Researcher: The target is a rhodanese domain-containing protein from Cyanophyceae.

Target sequence: MTNNLFSSISHHQPSIEAESDVHVIKSRLEWGEPAFTILDVRDRSIYNEGHIMGAMSMPIDGLADRAGSSLDHKRDIYVYGMNEEQTTQAAQTLRSAGFFNVSKIKGGFGAWKAIGGATEGIIEALTLPGADDYNVVSRIQNHLEHQQK

Starting minibinder: SLEKYLDDLEDFWVMRVQDAKESYEDSKNKGKKQKILDYHLGNIIEFKSRLKIVREMKEELKKLQ

A model of the two together, with the target as the first chain:
């Protein structure tokens, strides 16, 4: 769909779209913008295994209170969950709590990985060049021992 | 402005440090292996180092004013 006159007239909307393609977030990260936040509303254990670079863990339970105490209500927020349903619920929760600029990340962490977006987490740490920093060898050894069971 | 940029960047790294600490405490409370705890401790150290750099940049900016 091409841009049209209505799209130009509607520029008085909130600062970000209600749903964003992962390339939008990747571009903002590449520019080094500090004034937006990526929220991962999956369980913290899942977040710890791997997440979008720079994302913050705020699991869906208690999201409104945690975000409300931590973030300016005018901050651009990109949110993703385990699936579309959880992501939609998270976005609605944040908007109902008074956050003005909330965008769902279309396709979540899966789509992010598919375009080669930078990730953080335990899995990423094991695959980095020089992955033998502090206890990396022990991590690989322990993993292999676990698999033998 | 540069001042606002650095303020926002400081807030970001303060939150990243806090997030890493919460991951550490959560993993500790769940009895995760020492390797997992060490991973989170490494993040805390790294993110604190980045926060220190931002704070040093803010101090240098004040000297120019």
């Amino acid at each position: 769909m091409t841009n049209n006159l209505f799209s130009s007239i509607s520029h008085h909307q909130p600062s970000i779209e209600a749903e964003s393609d992962v390339h939008v977030i990747k571009s903002r990260l590449e520019w080094g913008e500090p004034a937006f936040t990526i929220l991962d509303v999956r369980d913290r254990s899942i977040y710890n295994e791997g997440h979008i670079m720079g994302a913050m863990s705020m699991p869906i339970d208690g999201l409104a209170d945690r975000a409300g105490s931590s973030l300016d209500h005018k901050r651009d927020i990109y949110v993703y969950g385990m699936n579309e349903e959880q992501t939609t619920q998270a976005a609605q929760t944040l908007r109902s709590a008074g956050f003005f600029n909330v965008s769902k990340i279309k396709g979540g962490f899966g789509a992010w990985k598919a375009i080669g977006g930078a990730t953080e987490g335990i899995i990423e740490a094991l695959t980095l060049p020089g992955a033998d920093d502090y206890n990396v060898v022990s991590r690989i050894q322990n993993h292999l021992e676990h698999q033998q069971k | 402005s540069l001042e606002k940029y650095l303020d926002d960047l400081e807030d970001f790294w303060v939150m990243r440090v806090q997030d890493a600490k919460e991951s550490y405490e959560d993993s500790k409370n769940k009895g995760k292996k020492q390797k997992i705890l060490d991973y989170h401790l490494g993040n805390i150290i790294e993110f604190k180092s980045r926060l220190k750099i931002v704070r040093e940049m803010k101090e240098e900016l004040k000297k120019l004013q």

Modeller: Every structure and binding effect here is computed, not measured.

Researcher: What does L to N at position 9 do? This leucine in the binder's first helix rests against the target's P34.

Modeller: Predicted binding is essentially unchanged, so the starting sequence remains the working design. N9 still meets P34, and binder I45 picks up target I140. The proline contact apparently doesn't require a hydrophobic partner here.

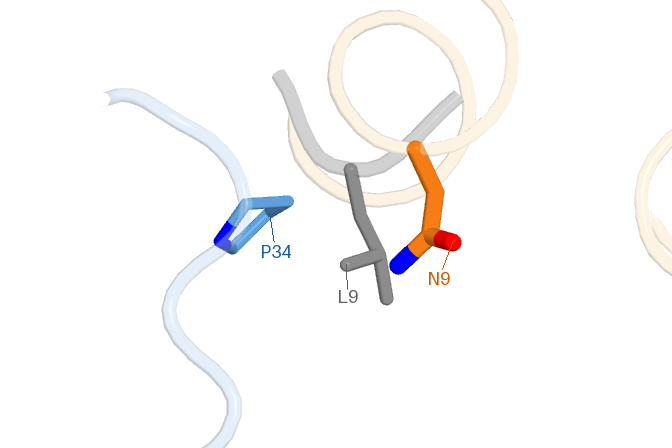
L to N at position 9 beside P34, with the old side chain gray, the new one orange and target residues blue. In every panel, a dashed line is a polar contact in that particular model; some don't hold up in repeat predictions, and the text doesn't count them.

Researcher: And S to D at position 27, where the serine only grazes the target's N48?

Modeller: That is predicted to strengthen binding greatly, and the variant becomes the working design. D27 hydrogen-bonds to N48. Aspartate reaches farther than serine, and its carboxylate is a good acceptor for an amide's hydrogens, which probably explains the gain.

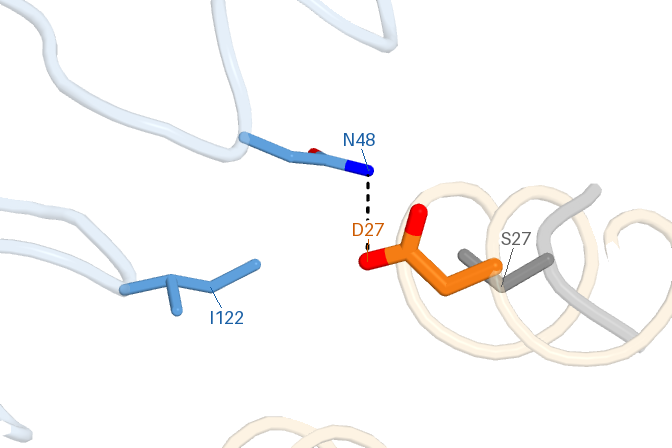
S to D at position 27, with target N48 and I122.

Researcher: What about F to Y at position 12? The ring lies against target M56.

Modeller: It makes little difference to predicted binding and isn't kept. Y12 meets M56 just as phenylalanine does, suggesting that the ring matters more than the added hydroxyl.

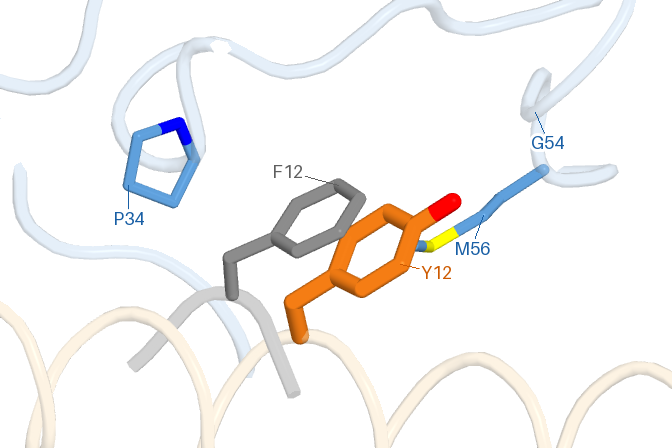
F to Y at position 12, with target P34, G54 and M56.

Researcher: Binder E22 forms salt bridges with the target's R44 and R66. What follows from E to M at position 22?

Modeller: The mutation is predicted to weaken binding, so E22 stays. Methionine touches R44 but has no charge to pair with either arginine, the likely cost. The binder also shifts, losing contacts from its L9, R16 and D19 to target P34, G54 and M56, respectively.

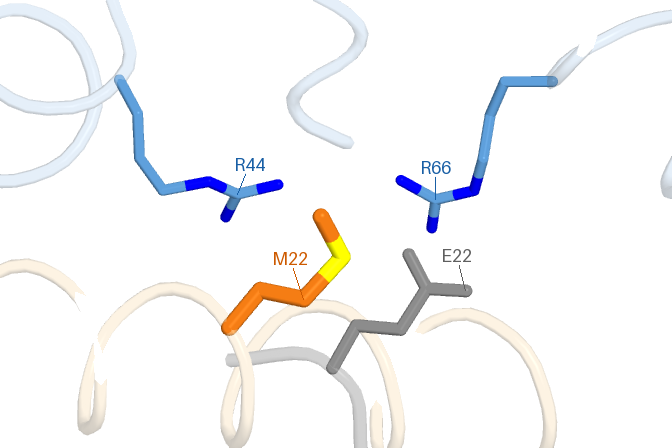
E to M at position 22, with target R44 and R66.

Researcher: Take Y to N at position 5, D to Y at position 8 and D to L at position 27 together. Y5 and D8 touch target P34, while D27 bonds to N48.

Modeller: Binding is predicted to weaken sharply, and none is kept. In a shifted pose, N5 hardly reaches P34, Y8 moves to target R75, and L27 only brushes N48 and I122. Leucine's side chain cannot hydrogen-bond, so losing the N48 bond plausibly contributes, though the mutations can't be separated.

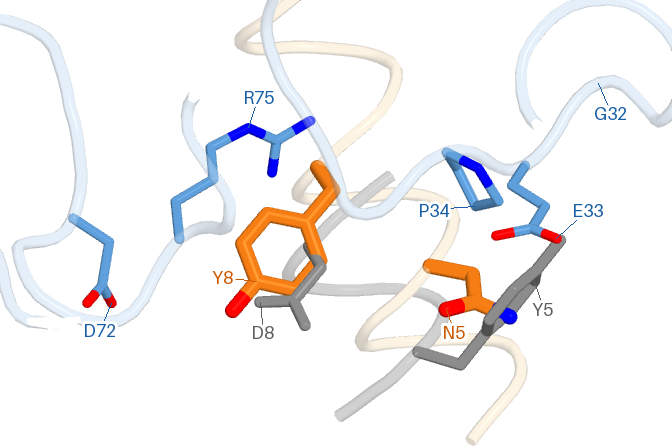
D to Y at position 8 and Y to N at position 5, with target G32, E33, P34, D72 and R75.

Researcher: How about W to Y at position 13, which has no consistent contact with the target?

Modeller: Predicted binding holds about level, and W13 stays. Y13 reaches target V136, but that new contact brings no evident benefit.

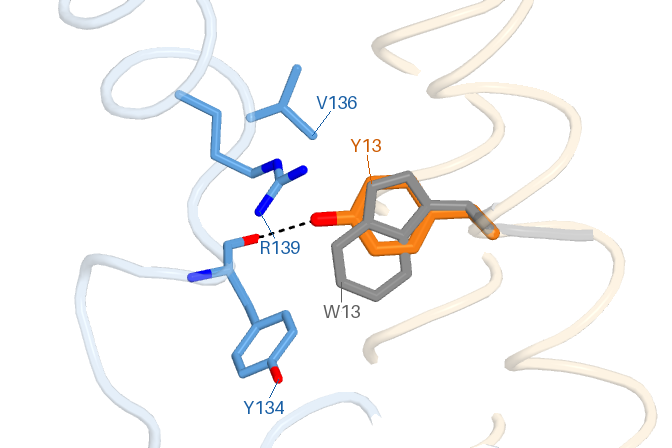
W to Y at position 13, with the old binder overlaid on the new pose near target Y134, V136 and R139.

Researcher: Suppose we combine Y to I at position 5, M to F at position 15 and D to G at position 26. The originals touch target P34, M56 and L71, and R44, respectively.

Modeller: This variant is predicted to weaken binding and is dropped. I5 keeps P34, F15 trades L71 for S57 and M58, and G26 loses steady contact. The binder moves, gaining salt bridges from its K4 and D8 to target D72 and R75, but losing the backbone hydrogen bond between its D19 and R44. The bulkier ring or the helix-loosening glycine could be responsible.

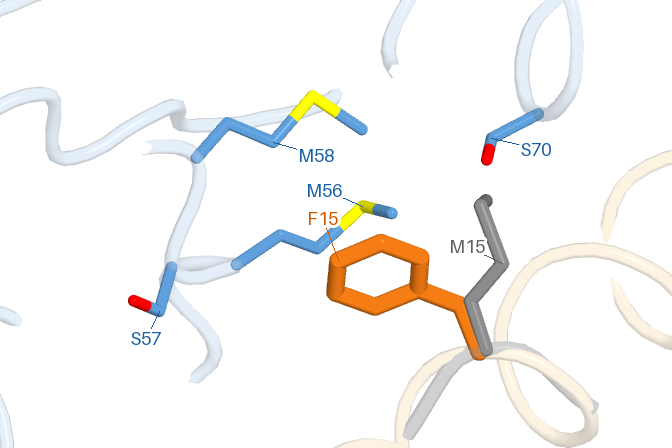
M to F at position 15, with the old binder overlaid on the new pose near target M56, S57, M58 and S70.

Researcher: What of S to G at position 23, I to L at position 36 and Y to I at position 39? S23 hydrogen-bonds to target R44 and N48. On the second helix, I36 touches I122, while Y39 bonds to G121's backbone and covers G121, I122 and A125.

Modeller: Together they are predicted to weaken binding severely, and are discarded. No reliable pose emerges, so new contacts are unknown. Removing hydroxyls that bond to the target from both helices is a plausible cause.

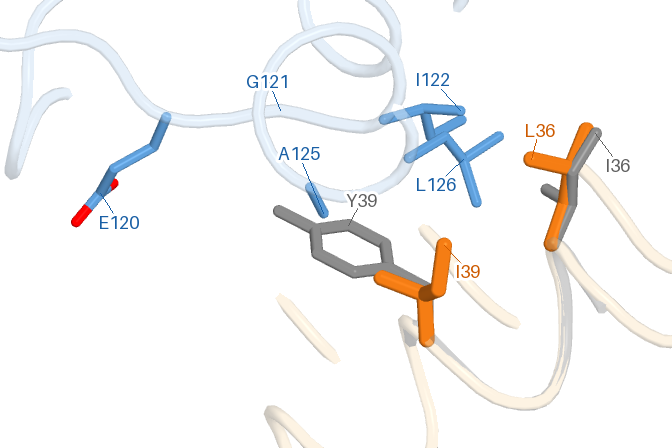
Y to I at position 39 and I to L at position 36, overlaid on the earlier pose with target E120, G121, I122, A125 and L126.

Researcher: Consider S to Q at position 23, K to W at position 30 and Y to H at position 39. S23 and Y39 have those same partners, and K30 skims target S45.

Modeller: A large weakening of binding is predicted, leaving the working design as it is. The binder can't be placed with confidence. Glutamine may be too long for serine's bonds and histidine too short for tyrosine's, but neither is tested alone.

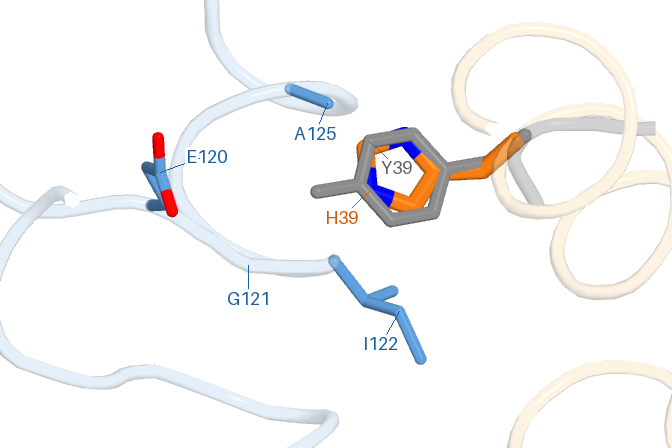
Y to H at position 39, overlaid on the earlier pose with target E120, G121, I122 and A125.

Researcher: And just I to V at position 36, against target I122?

Modeller: Binding is predicted to stay much the same, so I36 remains. Valine still reaches I122, suggesting that a slightly smaller hydrophobic group suffices. Binder S23 gains a backbone hydrogen bond to N48, while R16 loses touch with target G54.

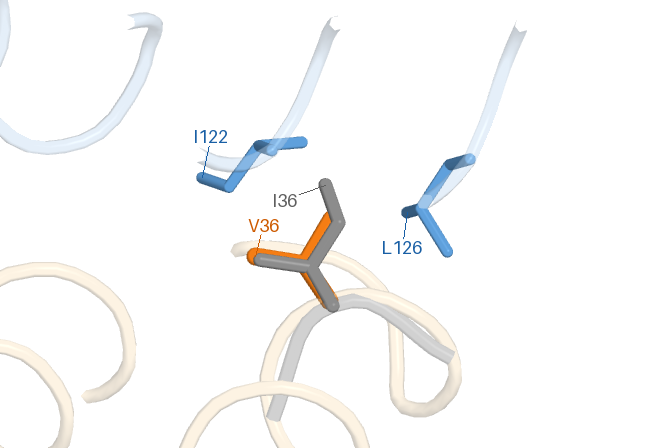
I to V at position 36, with target I122 and L126.

Researcher: What happens with M to I at position 15, E to N at position 22 and D to P at position 26? M15 lies against target M56 and L71, E22 pairs with the arginines, and D26 touches R44.

Modeller: They are predicted to weaken binding drastically, and none carries forward. There is no trustworthy pose to inspect. Asparagine removes the charge facing the arginines, and proline tends to break helices, so either could contribute.

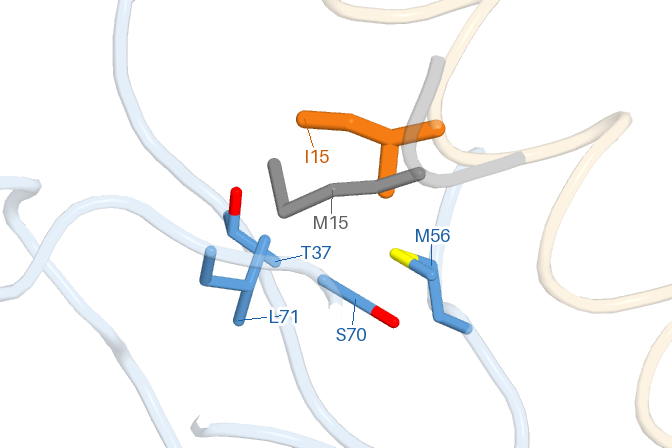
M to I at position 15, with target T37, M56, S70 and L71.

Researcher: Now D to G at position 8, E to N at position 22 and Y to H at position 39? The originals engage target P34, the arginine pair and the G121 region, respectively.

Modeller: This is set aside, as it is predicted to weaken binding heavily. The binding arrangement is uncertain. Changing three separate contact sites may remove too much support at once.

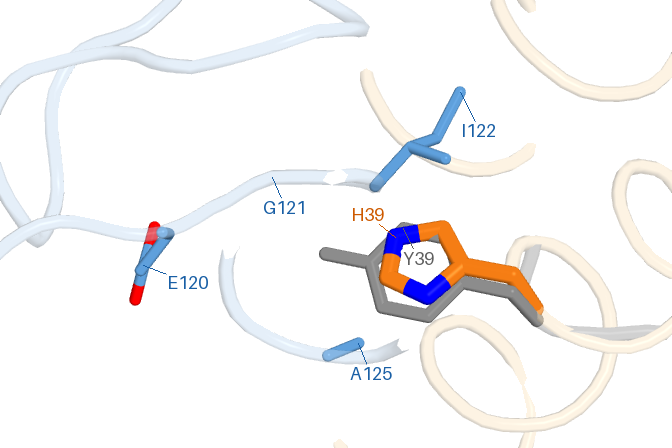
Y to H at position 39, overlaid on the earlier pose with target E120, G121, I122 and A125.

Researcher: How do L to Y at position 9, E to K at position 22 and K to R at position 35 fare? L9 touches target P34, E22 bridges R44 and R66, and K35 leans on L126.

Modeller: The combination is predicted to weaken binding substantially and isn't adopted. Y9 retains P34, but K22 scarcely meets R44, and R35 only skims L126 and L128. Lysine is probably repelled by the arginines. Binder D26 gains a salt bridge to R44 in the altered pose, apparently too little to compensate.

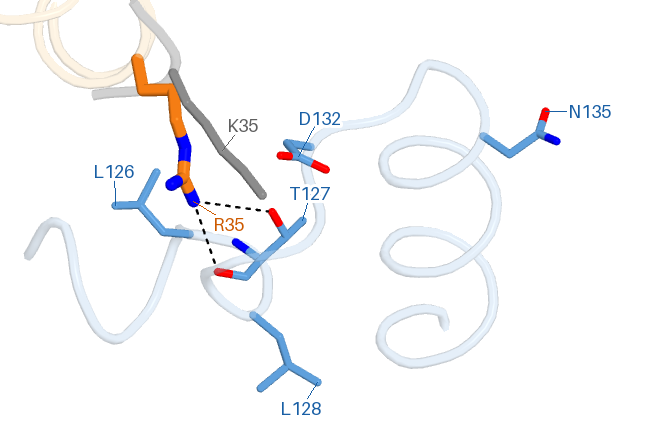
K to R at position 35, with target L126, T127, L128, D132 and N135.

Researcher: What about L to I at position 9, E to I at position 22 and K to L at position 30? These start against target P34, paired with the arginines, and just brushing S45, respectively.

Modeller: The prediction is much weaker binding, so the working design stands. I9 hardly touches P34, I22 rests against R44 without salt bridges, and L30 has no stable partner. The pose changes and binder D27 loses its N48 bond. Those missing polar interactions probably both count.

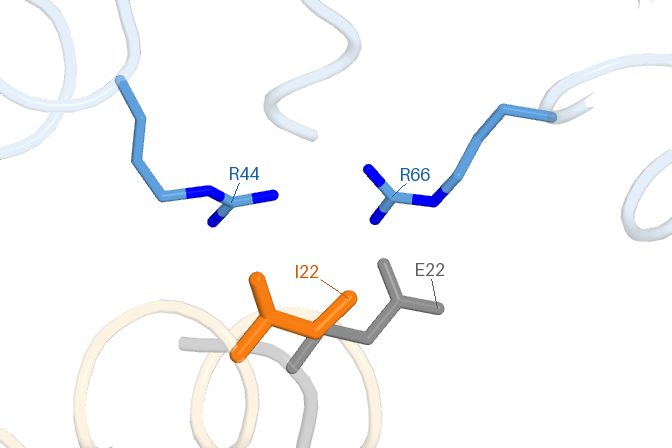
E to I at position 22, with target R44 and R66.

Researcher: Take D to E at position 8, F to Y at position 12 and D to N at position 19. D8 touches target P34, and F12 touches M56. D19 salt-bridges R44, hydrogen-bonds to it through backbone, bonds to Y47 and S57's backbone, and nestles against Y47 and M56.

Modeller: These are predicted to strengthen binding, and all three enter the working design. E8 reaches both P34 and A35, and Y12 keeps M56. N19 exchanges the salt bridge for a hydrogen bond to R44 and preserves the rest, so shape and hydrogen bonding may matter more here than charge. Binder S23 adds a backbone bond to N48, while R16 leaves G54. Y12 alone makes little difference, which points toward E8 or N19, but no single mutation can take the credit.

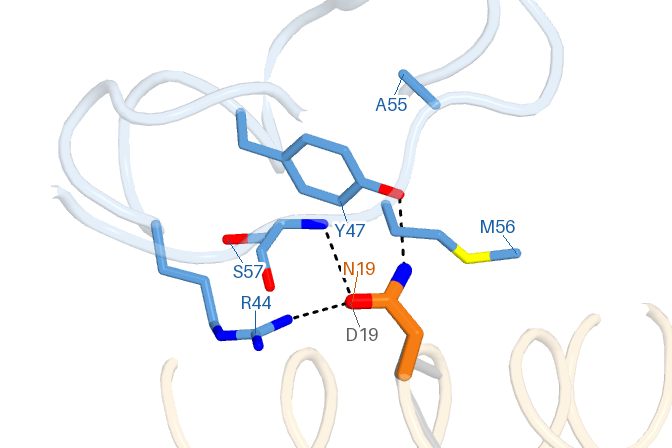
D to N at position 19, with target R44, Y47, A55, M56 and S57.

Researcher: From there, what of N to Q at position 19, D to R at position 26 and Y to Q at position 39? N19 holds that network, D26 touches target R44, and Y39 bonds to G121.

Modeller: Binding is predicted to weaken steeply, with no dependable pose, so none is retained. Glutamine's extra length could upset the network at 19, R26 could repel R44, and position 39 loses its ring. Their shares are unknown.

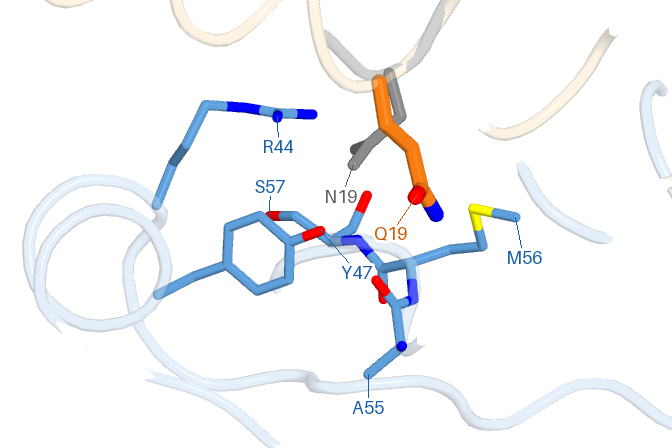
N to Q at position 19, overlaid on the earlier pose with target R44, Y47, A55, M56 and S57.

Researcher: And L to I at position 9, E to W at position 22 and Y to L at position 39, replacing the partners of target P34, the arginines and the G121 region?

Modeller: That is predicted to weaken binding and goes no further. I9 keeps P34, W22 spreads over R44, P59 and R66, and L39 retains only I122. As the binder shifts, it gains some packing, but its N19 loses the R44 hydrogen bonds and Y12 leaves M56. Added bulk seems a poor substitute for the lost polar bonds.

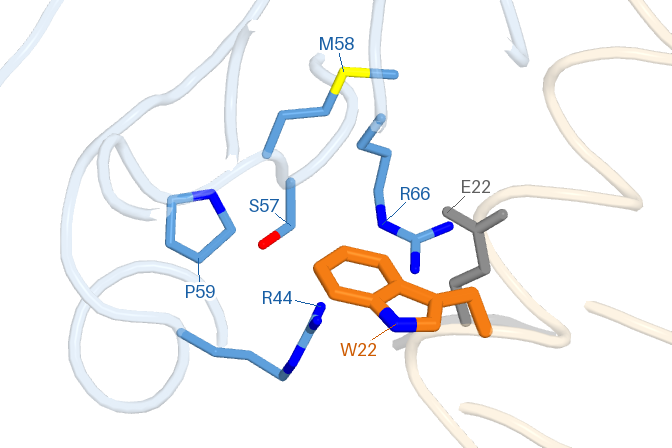
E to W at position 22, with the old binder overlaid on the new pose near target R44, S57, M58, P59 and R66.

Researcher: What does L to I at position 2 do? It has no regular target partner.

Modeller: Predicted binding hardly changes, and L2 stays. The pose moves, but I2 also makes no lasting contact, which probably explains the indifference.

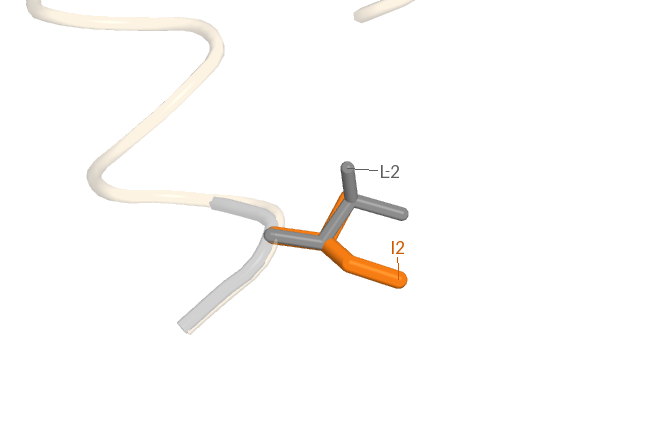
L to I at position 2, with the old binder overlaid on the new pose and no target residue close enough to draw.

Researcher: And R to E at position 16? The arginine touches target M56 and salt-bridges E120.

Modeller: The reversal is predicted to weaken binding markedly, so R16 stays. E16 still touches M56, but the salt bridge disappears and the pose shifts. Like charges at E16 and E120 probably repel.

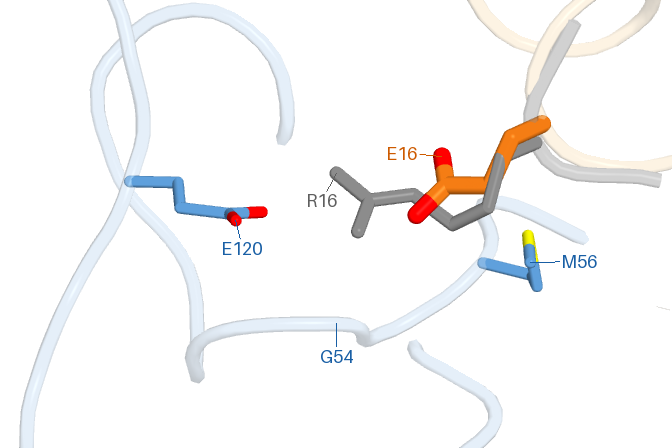
R to E at position 16, with target G54, M56 and E120.

Researcher: Which design is best overall?

Modeller: The one carrying E8, Y12, N19 and D27. It has a confidently modelled interface and is predicted to bind far more strongly than the start.

Its sequence: SLEKYLDELEDYWVMRVQNAKESYEDDKNKGKKQKILDYHLGNIIEFKSRLKIVREMKEELKKLQ

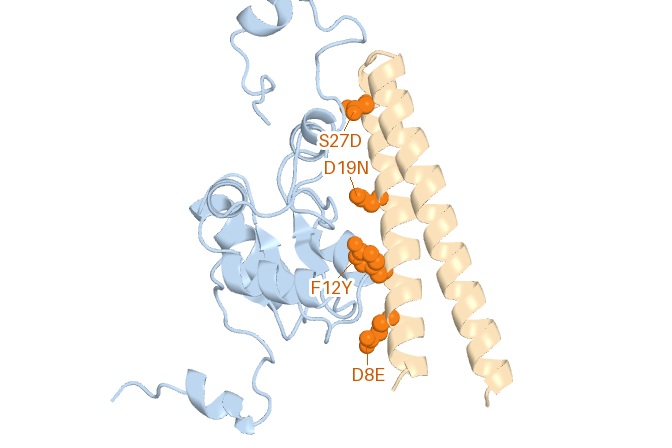
The final complex, with the target pale blue, the binder pale orange and side chains that differ from the start as orange spheres.

Researcher: What does this target want from a binder?

Modeller: The predictions favor matched polar groups along the first helix. Single mutations support a positive R16 facing target E120, a negative E22 facing R44 and R66, and an acceptor, D27, for N48. Evidence from combinations suggests keeping a compact polar residue at 19 for R44, Y47 and S57, a small hydroxyl at 23, and tyrosine at 39 against G121, I122 and A125.

Around these, the modelled packing uses binder Y5, E8 and L9 at target P34, an aromatic at 12 and methionine at 15 against M56, and isoleucine or valine at 36 against I122. Positions 2, 9 and 13 tolerate the single substitutions tried. The predictions argue against reversing the charges at 16 or 22, trading polar bonds for hydrophobic bulk and, less directly, putting glycine or proline in the contacting helix.